The chemical problem at this site is its mixture. Basic side chains stand beside greasy ones, and glycine-rich loops leave stretches of backbone exposed. A binder therefore has to supply acids for the bases, nonpolar surface for the leucines and valines, and hydrogen-bonding side chains for the bare backbone, all in one pose. Every structure and every outcome below comes from computation; none has been measured.

Target, ferrous iron transporter FeoA-like domain-containing protein (possibly one domain of it): MIPLAFLPDGAKGIVRGIAGGYGVRRRLYELGFVEGTEVIVVRNMGAGPLIVSVYGSRLALGRGVAMKVLVEVGS

Starting binder, a nanobody: EVKLVESGGGLVQPGGSLRLSCAASGSSVGALTMGWYRQTPGKQRDLVADIDIDGDTYYGDSVKGRFTISRDNTKNTVYLQMNSLKPEDTAVYYCYGVSLGLRAYWGQGTQVTVSS

This is the structural model for those sequences.
Amino acid sequence: MIPLAFLPDGAKGIVRGIAGGYGVRRRLYELGFVEGTEVIVVRNMGAGPLIVSVYGSRLALGRGVAMKVLVEVGS
Amino acid sequence: EVKLVESGGGLVQPGGSLRLSCAASGSSVGALTMGWYRQTPGKQRDLVADIDIDGDTYYGDSVKGRFTISRDNTKNTVYLQMNSLKPEDTAVYYCYGVSLGLRAYWGQGTQVTVSS
């Protein structure tokens, strides 16, 4: 498992946990970041927040938050 | 519409300190992940620090231990306290805010110059 913030553009990860406080965890849960959900990194290799895709919707995440989303990278 | 206005930049000697402010309007700073990026000419912006809606902070490796990000919800403002400044800290510093699941907002930038 690694932080979502470490994945390059185009990479996929499967959500395995969220290490943040209650506010961040609740908000991410509402956006579909539940155990087993696939997250695709749309943009991480540029300047600024990460852009990711969950269930086909693009979402902006600050890097601090993205460090707390733990994903498994596919085999 | 969320607006972010930076202030507090300037010229400072190596080893000095400076405090940047980012005043927000159109949203509470407590509802956003707020932070700072910096850009030197010819380079991409680098993350300096951010603070999430729970108050948890994250710092770039080159500034950890020297810079402190903080938030004052009553003034709707985020601060970056910069200590032990070095010439390599010279950059335009941009405030940003991210509404989780929506979009990023950026300020216009404030110049920080560290030179003897």
């Amino acid at each position: 498992m690694i932080p979502l913030a470490f994945l390059p553009d185009g990479a996929k990860g499967i959500v395995r946990g969220i290490a943040g406080g209650y506010g961040v965890r609740r908000r991410l849960y509402e956006l579909g970041f539940v155990e087993g959900t696939e997250v695709i990194v749309v943009r991480n290799m540029g300047a600024g927040p990460l852009i990711v895709s969950v269930y086909g919707s693009r979402l902006a995440l600050g890097r601090g938050v993205a460090m707390k989303v733990l994903v498994e990278v596919g085999s | 519409e969320v607006k972010l206005v930076e202030s507090g930049g300037g010229l400072v000697q190596p080893g000095g300190s400076l405090r940047l402010s980012c005043a927000a309007s159109g949203s509470s700073v407590g509802a956003l992940t707020m932070g700072w990026y910096r850009q030197t000419p010819g380079k991409q912006r680098d993350l300096v620090a951010d603070i999430d809606i729970d108050g948890d902070t994250y710092y770039g490796d080159s500034v950890k231990g020297r810079f402190t990000i903080s938030r004052d919800n009553t003034k709707n403002t985020v601060y970056l306290q910069m200590n032990s400044l070095k010439p390599e800290d010279t950059a335009v510093y941009y405030c940003y805010g991210v509404s989780l699941g929506l979009r990023a907002y950026w300020g216009q930038g404030t110049q920080v110059t560290v030179s003897s």

Residues are numbered sequentially along each chain, not by an antibody scheme. The starting nanobody is the first reference, and each mutant is compared with the reference of its moment.

## Mutant 1: positions 32 and 58

Do Leu32→Asp in CDR1 + Tyr58→Leu in CDR2 make the nanobody a weaker binder of the target?

Prediction: Not weaker; stronger, in fact. Both mutations enter the reference. Leu32 has no steady contact, whereas Asp32 forms a salt bridge with the target's Arg27. Tyr58 covers the target's Arg63, Gly64 and Met67; Leu58 keeps the first two. The binder's Thr33 also gains contact with the target's Gly62. A smaller nonpolar side chain apparently suffices at 58, though the two mutations are not separated.

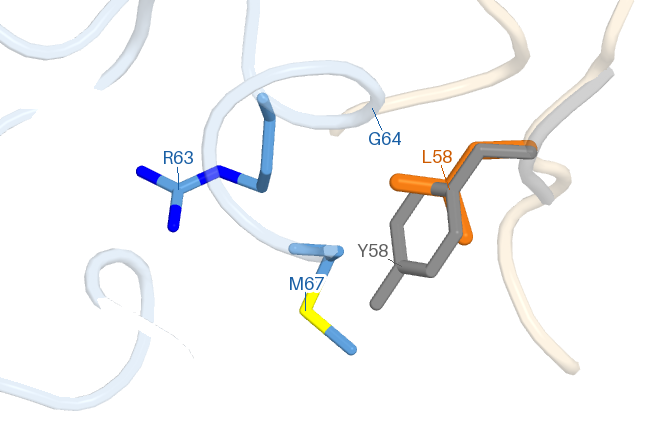
Close-up of Tyr58→Leu, with the old side chain gray, the new one orange, and the target's Arg63, Gly64 and Met67 blue. Dashes in these pictures mark polar contacts in a single prediction; only those that persist from model to model count as bonds in the text.

## Mutant 2: positions 52 and 100

Rate Asp52→Val in CDR2 + Leu100→Glu in CDR3 as a modification to the nanobody's binding.

Prediction: Very harmful, most likely. The reference stands. Asp52 touches the target's Val24 and forms a salt bridge with its Lys68; Val52 rests on Gly64, Val65 and Lys68 instead. Glu100 keeps Leu100's backbone hydrogen bond to the target's Arg27, while its side chain moves to Leu61, Val65 and the backbone of Gly62. The binder's Asp54 picks up a salt bridge with Lys68, but Ile53 loses Gly23 and Val24. Valine's lack of charge is a likely part of the problem.

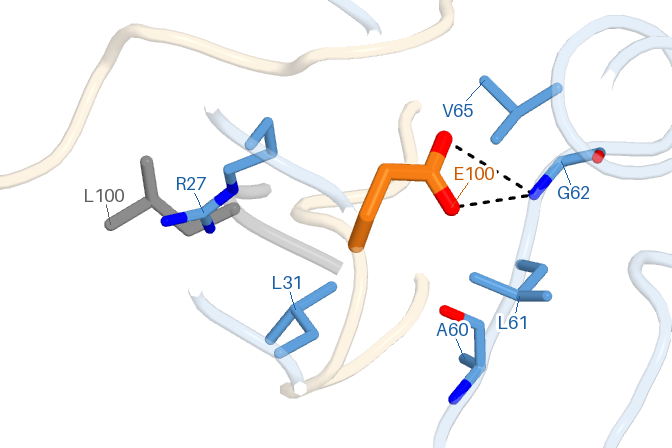
Close-up of Leu100→Glu, the old binder laid onto the new pose, with the target's Arg27, Leu31, Ala60, Leu61, Gly62 and Val65.

## Mutant 3: positions 52 and 54

Would the Asp52→His + Asp54→Gln mutant, changed twice in CDR2, outcompete the reference for the target?

Prediction: No, plausibly it would lose by a wide margin. The reference stays. His52 touches the target's Val24 and Val65 but has no salt bridge with Lys68. Asp54's side chain hydrogen-bonds to the backbone of the target's Gly23 and Val24; Gln54 still lies against both, without those bonds. The binder's Leu102 gains contacts with Leu31, Leu59 and Ala60, which do not compensate. Losing two acids beside a basic target residue probably hurts.

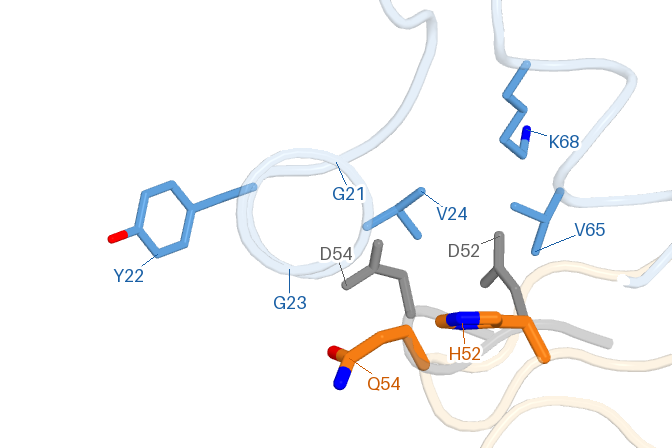
Close-up of Asp54→Gln and Asp52→His, with the target's Gly21, Tyr22, Gly23, Val24, Val65 and Lys68.

## Mutant 4: positions 50, 53, 58 and 102

Do Asp50→Met + Ile53→Thr + Leu58→Met in CDR2, with Leu102→Gly in CDR3, make a weaker binder?

Prediction: Yes, a much weaker binder, and the reference is kept. The model finds no trustworthy placement, so only the old contacts can be read. Asp50's side chain hydrogen-bonds to the backbone of the target's Arg63 and Gly64, Ile53 covers Gly23 and Val24, Leu58 covers Arg63 and Gly64, and Leu102 grazes Arg58, Leu59 and Ala60. Methionine has no carboxylate to replace Asp50's, one possible reason among four mutations.

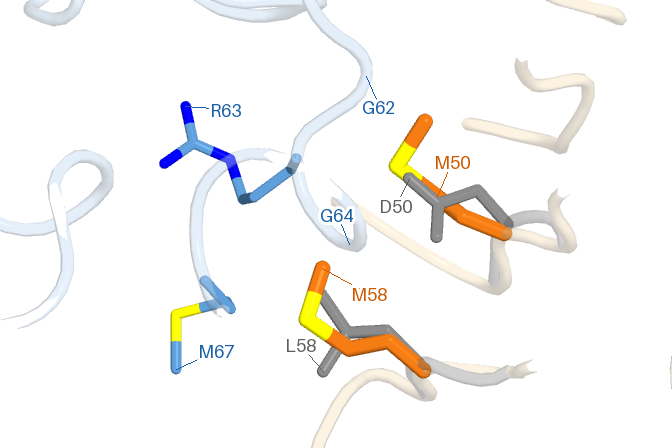
Close-up of Leu58→Met and Asp50→Met, the mutant laid onto the earlier design's pose, with the target's Gly62, Arg63, Gly64 and Met67.

## Mutant 5: positions 52 and 54

Rate Asp52→Gly + Asp54→Arg, both in CDR2, as a modification to binding.

Prediction: Very harmful, most likely; the reference is unchanged. No dependable pose emerges. At stake are Asp52's salt bridge with the target's Lys68 and its contact with Val24, plus Asp54's side-chain hydrogen bonds to the backbone of Gly23 and Val24. Replacing an acid with arginine near a target lysine likely brings repulsion where there was attraction.

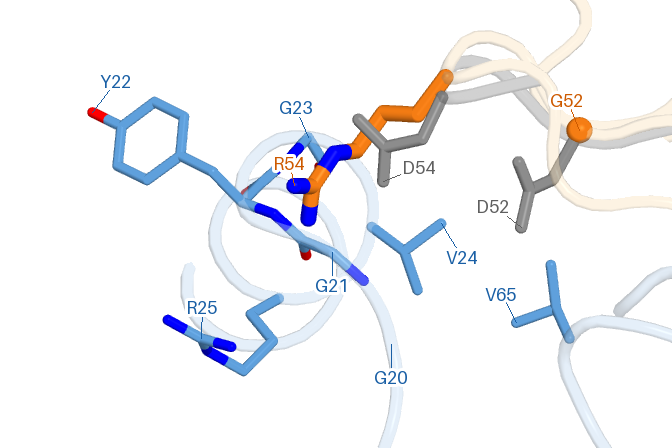
Close-up of Asp54→Arg and Asp52→Gly, the mutant laid onto the earlier design's pose, with the target's Gly20, Gly21, Tyr22, Gly23, Val24, Arg25 and Val65.

## Mutant 6: positions 32, 100, 101 and 104

Would a mutant with Asp32→Asn in CDR1 + Leu100→Met + Gly101→Leu + Ala104→Glu in CDR3 outcompete the reference?

Prediction: Yes, plausibly it would, and all four mutations are carried forward. Asn32 gives up the salt bridge with the target's Arg27. Met100 still covers Arg27 but drops the backbone hydrogen bond, and Leu101 trades Gly101's backbone pairing with Ala60 for a light touch on Leu59. In return, Glu104 forms a salt bridge with the target's Arg43, where Ala104 only brushes Pro49 and Ala60. The binder's Leu102 now reaches Leu31 and Leu59. The new acid-base pair is a reasonable source of gain, though not isolated.

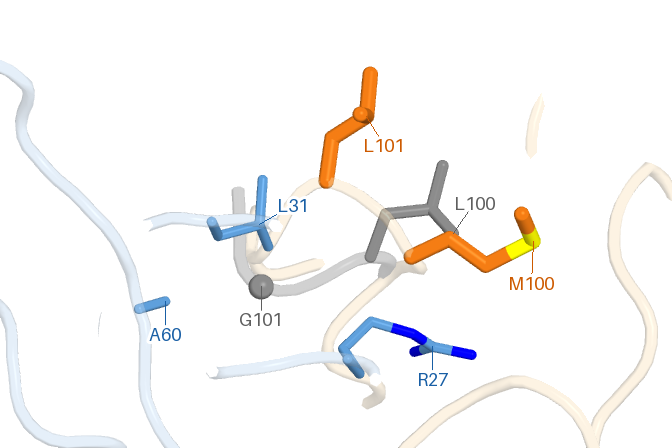
Close-up of Leu100→Met and Gly101→Leu, with the target's Arg27, Leu31 and Ala60.

## Mutant 7: positions 52, 96, 99 and 104

Do Asp52→Gln in CDR2 + Tyr96→Arg + Ser99→Gln + Glu104→Gln in CDR3 make a weaker binder of the target?

Prediction: Yes, a much weaker binder. The reference remains, and the mutant has no reliable pose. In the reference, Asp52 and Glu104 form salt bridges with the target's Lys68 and Arg43, Tyr96 lies on Pro49, and Ser99 makes no steady contact. Glutamine is neutral, so neither salt bridge can form; that probably contributes.

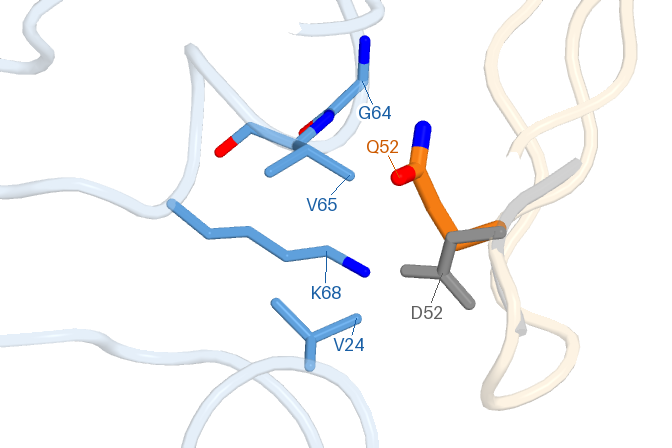
Close-up of Asp52→Gln, the mutant laid onto the earlier design's pose, with the target's Val24, Gly64, Val65 and Lys68.

## Mutant 8: positions 52, 58, 102 and 103

Rate Asp52→Ser + Leu58→Lys in CDR2, with Leu102→Ala + Arg103→Ile in CDR3, as a modification to binding.

Prediction: Very harmful, most likely, so nothing is carried forward. The computed pose is not credible. Asp52 pairs with the target's Lys68, Leu58 covers Arg63 and Gly64, and Leu102 sits on Leu31 and Leu59 while its backbone pairs with that of Ala60. Arg103 merely brushes Ala60. Lysine at 58 would put a positive charge near the target's Arg63, a plausible but unisolated fault.

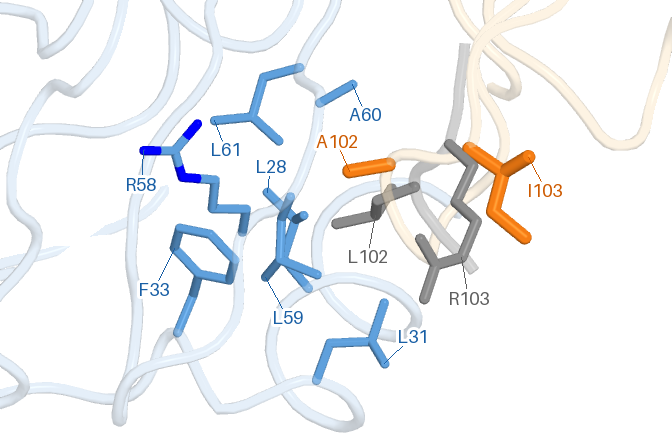
Close-up of Leu102→Ala and Arg103→Ile, the mutant laid onto the earlier design's pose, with the target's Leu28, Leu31, Phe33, Arg58, Leu59, Ala60 and Leu61.

## Mutant 9: positions 33 and 100

Would the Thr33→Asn (CDR1) + Met100→Arg (CDR3) mutant outcompete the reference?

Prediction: No, plausibly it would lose badly, and the reference holds. The model cannot place it with confidence. Thr33 only skims the target's Gly62 and Val65, while Met100 lies on Arg27. Arginine at 100 would set like charges side by side, the likelier trouble, though the pair is tested together.

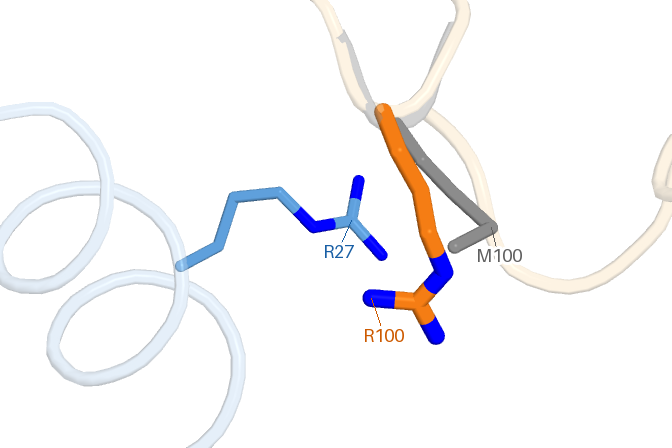
Close-up of Met100→Arg, the mutant laid onto the earlier design's pose, with the target's Arg27.

## Mutant 10: positions 33 and 98

Do Thr33→Asn in CDR1 + Val98→Ile in CDR3 make the nanobody a weaker binder?

Prediction: Not weaker; stronger, in fact. Both mutations join the reference. Asn33 keeps Thr33's light touch on the target's Gly62 and Val65. Ile98 holds Val98's contacts with Pro49 and Ala60 and adds Leu61. The binder's Ile53 gains Arg27, while Asp50 loses its side-chain hydrogen bonds to the backbone of Arg63 and Gly64. Isoleucine's extra carbon plausibly helps by covering more nonpolar surface.

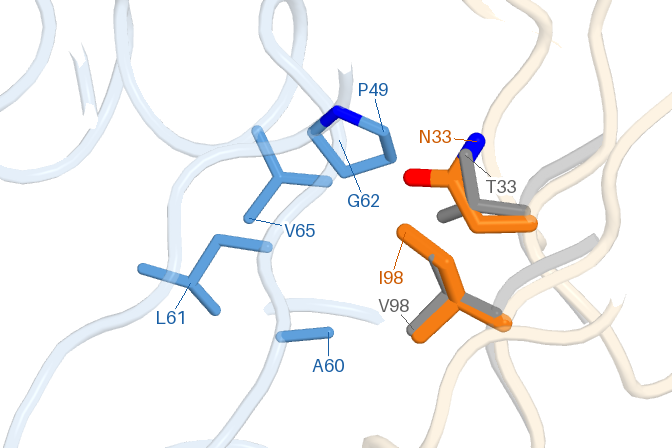
Close-up of Val98→Ile and Thr33→Asn, with the target's Pro49, Ala60, Leu61, Gly62 and Val65.

## Mutant 11: positions 96 and 98

Rate Tyr96→Arg + Ile98→Leu, both in CDR3, as a modification to binding.

Prediction: Very harmful, most likely; the reference is retained. No firm pose results. Tyr96 lies on the target's Pro49, and Ile98 covers Pro49, Ala60 and Leu61. Arginine lacks the aromatic ring that suits a proline surface, which may explain part of the loss.

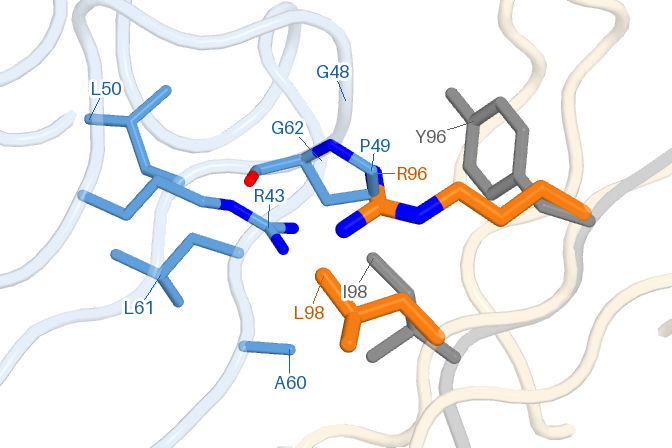
Close-up of Ile98→Leu and Tyr96→Arg, the mutant laid onto the earlier design's pose, with the target's Arg43, Gly48, Pro49, Leu50, Ala60, Leu61 and Gly62.

## Mutant 12: positions 54 and 56

Would the Asp54→Asn + Asp56→Glu mutant, with two conservative swaps in CDR2, outcompete the reference?

Prediction: No, plausibly it would lose heavily. The reference is untouched, and the mutant's pose is unreliable. Asp54's side chain hydrogen-bonds to the backbone of the target's Gly23 and Val24; Asp56 forms a salt bridge with Lys68. Asparagine removes a charge and glutamate adds length, so either could be to blame.

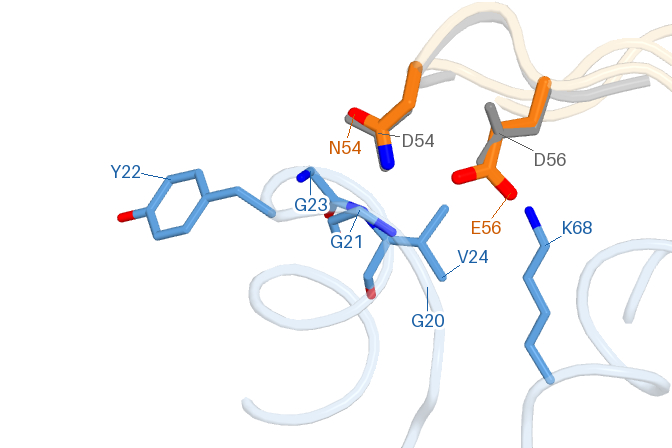
Close-up of Asp54→Asn and Asp56→Glu, the mutant laid onto the earlier design's pose, with the target's Gly20, Gly21, Tyr22, Gly23, Val24 and Lys68.

## Mutant 13: positions 28, 31, 100 and 104

Do Ser28→Thr + Ala31→Arg in CDR1, with Met100→Leu + Glu104→Val in CDR3, make a weaker binder?

Prediction: Yes, a weaker binder, and the reference stays. Position 28 is idle before and after. Arg31 loses Ala31's backbone hydrogen bond to the target's Arg27, though Leu100 gains one and still covers that residue. Val104 rests on Pro49 without the salt bridge to Arg43. The binder's Leu101 gains contacts as Leu102 loses Leu31 and Leu59. Valine's missing charge is a likely cost.

## Mutant 14: positions 33, 54, 58 and 102

Rate Asn33→Tyr in CDR1 + Asp54→His + Leu58→Glu in CDR2 + Leu102→Met in CDR3 as a modification to binding.

Prediction: Very harmful, most likely. The reference goes on unchanged, as the model offers no convincing pose. Asn33 skims the target's Gly62 and Val65, Asp54 bonds to the backbone of Gly23 and Val24, Leu58 covers Arg63 and Gly64, and Leu102 covers Leu31 and Leu59. Tyrosine is far bulkier than asparagine, so crowding at 33 is one possibility.

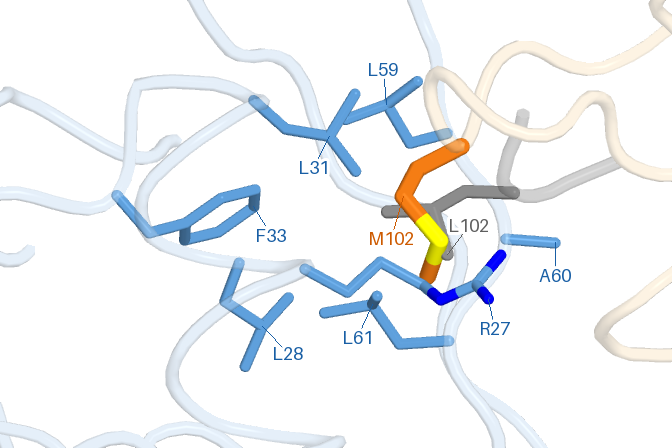
Close-up of Leu102→Met, with the target's Arg27, Leu28, Leu31, Phe33, Leu59, Ala60 and Leu61.

## Mutant 15: positions 50, 58, 98 and 103

Would a mutant with Asp50→Asn + Leu58→Met in CDR2 and Ile98→Trp + Arg103→Ile in CDR3 outcompete the reference?

Prediction: No, plausibly it would lose by a large margin; the reference stands. Its pose cannot be trusted. Asp50 lightly meets the target's Gly62, Arg63 and Gly64, Leu58 covers the last two, Ile98 covers Pro49, Ala60 and Leu61, and Arg103 brushes Ala60. Tryptophan may simply be too large at 98.

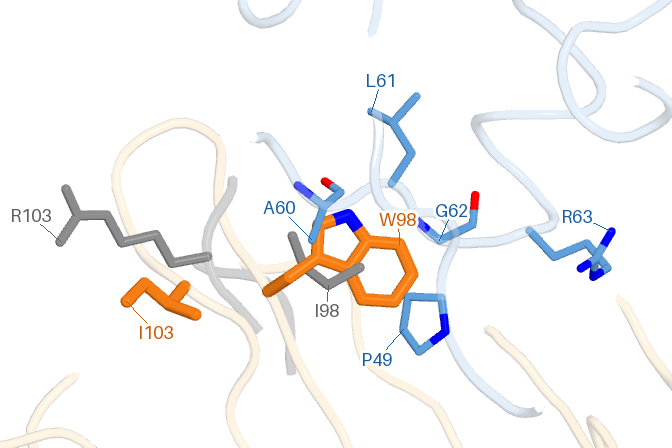
Close-up of Ile98→Trp and Arg103→Ile, the mutant laid onto the earlier design's pose, with the target's Pro49, Ala60, Leu61, Gly62 and Arg63.

## Mutant 16: positions 50 and 103

Do Asp50→Glu in CDR2 + Arg103→Phe in CDR3 make a weaker binder of the target?

Prediction: Yes, a much weaker binder, so the reference is kept. Yet Glu50 gains side-chain hydrogen bonds to the backbone of the target's Arg63 and Gly64, and Phe103 brushes Ala60 just as Arg103 does. Elsewhere, the binder's Ala31 and Ile53 lose contacts with Arg27, while Met100 and Leu101 gain some there. These contacts do not account for so large a drop.

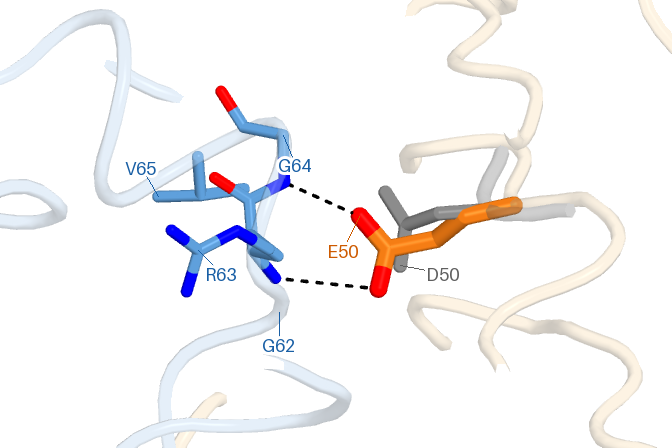
Close-up of Asp50→Glu, with the target's Gly62, Arg63, Gly64 and Val65.

## Mutant 17: positions 30, 31, 33 and 104

Rate Gly30→Ser + Ala31→Phe + Asn33→Thr in CDR1, with Glu104→Asp in CDR3, as a modification to binding.

Prediction: Harmful, most likely, and the reference remains. Position 30 stays idle, and Thr33 touches what Asn33 does. Phe31 loses the backbone hydrogen bond to the target's Arg27. Asp104 lies on Ala60 and no longer pairs with Arg43; its shorter side chain may be the reason. The binder's Tyr96 also lets go of Pro49, although Asp50 regains its bonds to the backbone of Arg63 and Gly64.

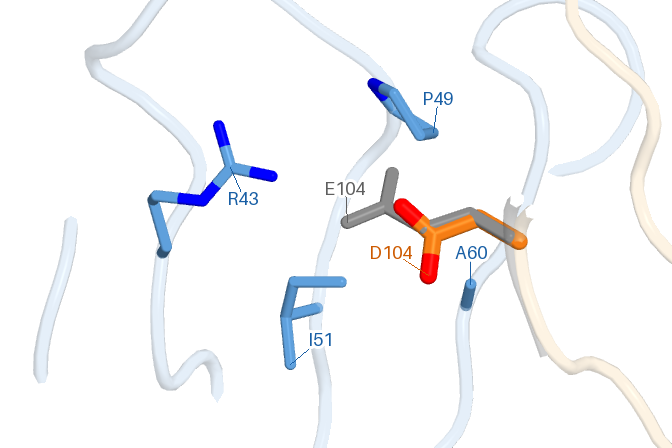
Close-up of Glu104→Asp, with the target's Arg43, Pro49, Ile51 and Ala60.

## Mutant 18: positions 33, 52, 101 and 102

Would the Asn33→Phe (CDR1) + Asp52→Ala (CDR2) + Leu101→Val + Leu102→Phe (CDR3) mutant outcompete the reference?

Prediction: No, plausibly it would lose decisively. The reference is unchanged, and no sound pose appears. Asp52 pairs with the target's Lys68, Leu102 covers Leu31 and Leu59, and Asn33 and Leu101 make only light contacts. Alanine cannot supply Asp52's charge, a probable but unisolated cause.

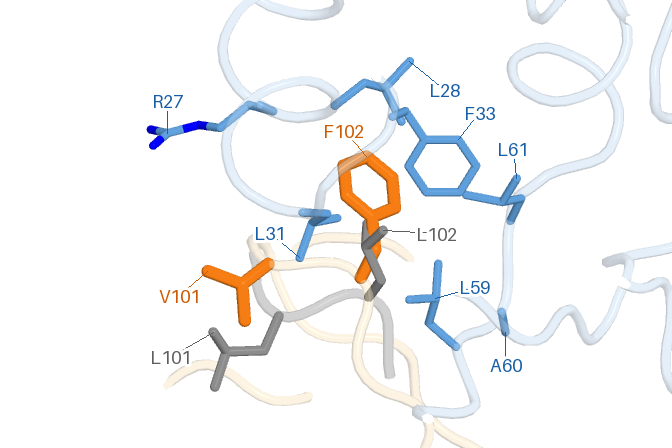
Close-up of Leu102→Phe and Leu101→Val, with the target's Arg27, Leu28, Leu31, Phe33, Leu59, Ala60 and Leu61.

## Mutant 19: positions 98 and 102

Do Ile98→Leu + Leu102→Met, both in CDR3, make a weaker binder?

Prediction: Yes, a weaker binder, and the reference stays. Leu98 meets the same target residues as Ile98: Pro49, Ala60 and Leu61. Met102 keeps Leu31, Leu59 and the backbone pairing with Ala60, and its side chain adds contact there. The binder's Asp50 even gains a bond to the backbone of Gly64. The contacts do not explain the loss.

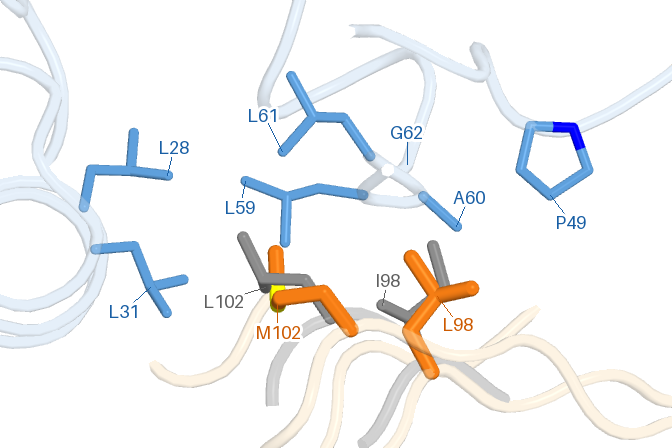
Close-up of Leu102→Met and Ile98→Leu, with the target's Leu28, Leu31, Pro49, Leu59, Ala60, Leu61 and Gly62.

## What this target wants

The overall best is the reference set by mutant 10, predicted to be far better than the start. It carries Leu32→Asn, Thr33→Asn, Tyr58→Leu, Val98→Ile, Leu100→Met, Gly101→Leu and Ala104→Glu.

Final binder: EVKLVESGGGLVQPGGSLRLSCAASGSSVGANNMGWYRQTPGKQRDLVADIDIDGDTLYGDSVKGRFTISRDNTKNTVYLQMNSLKPEDTAVYYCYGISMLLREYWGQGTQVTVSS

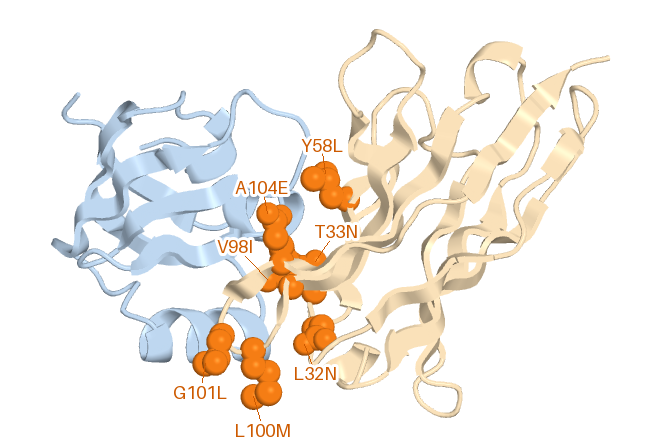
The whole final complex, target pale blue and binder pale orange, with the side chains that differ from the start as orange spheres.

The predictions favor acids facing the target's bases. Binder Asp52 and Asp56 pair with Lys68, and Glu104 pairs with Arg43. Every mutant that replaces Asp52 falls far behind, and glutamine, valine and even aspartate at 104 appear only in losing mutants. Asp54 belongs with this group for its side-chain bonds to the backbone of Gly23 and Val24; no substitute fares well. Asp50 also seems best left alone, though its contacts do not show why.

The nonpolar positions favor a fitted side chain. Leucine at 58 and 102, isoleucine at 98 and methionine at 100 serve the best design, with Tyr96 on Pro49. Avoid charge at 58 and 100, arginine at 96 and tryptophan at 98. Keep 33 modest in size, since threonine and asparagine make the same light contacts there, while tyrosine and phenylalanine appear only in heavy losses.

Most of these mutations are tested in company, so each lesson is a leaning rather than a proof. Framework residues Tyr37, Arg45, Leu47 and Trp106 also touch the target but are never varied, so their importance remains open.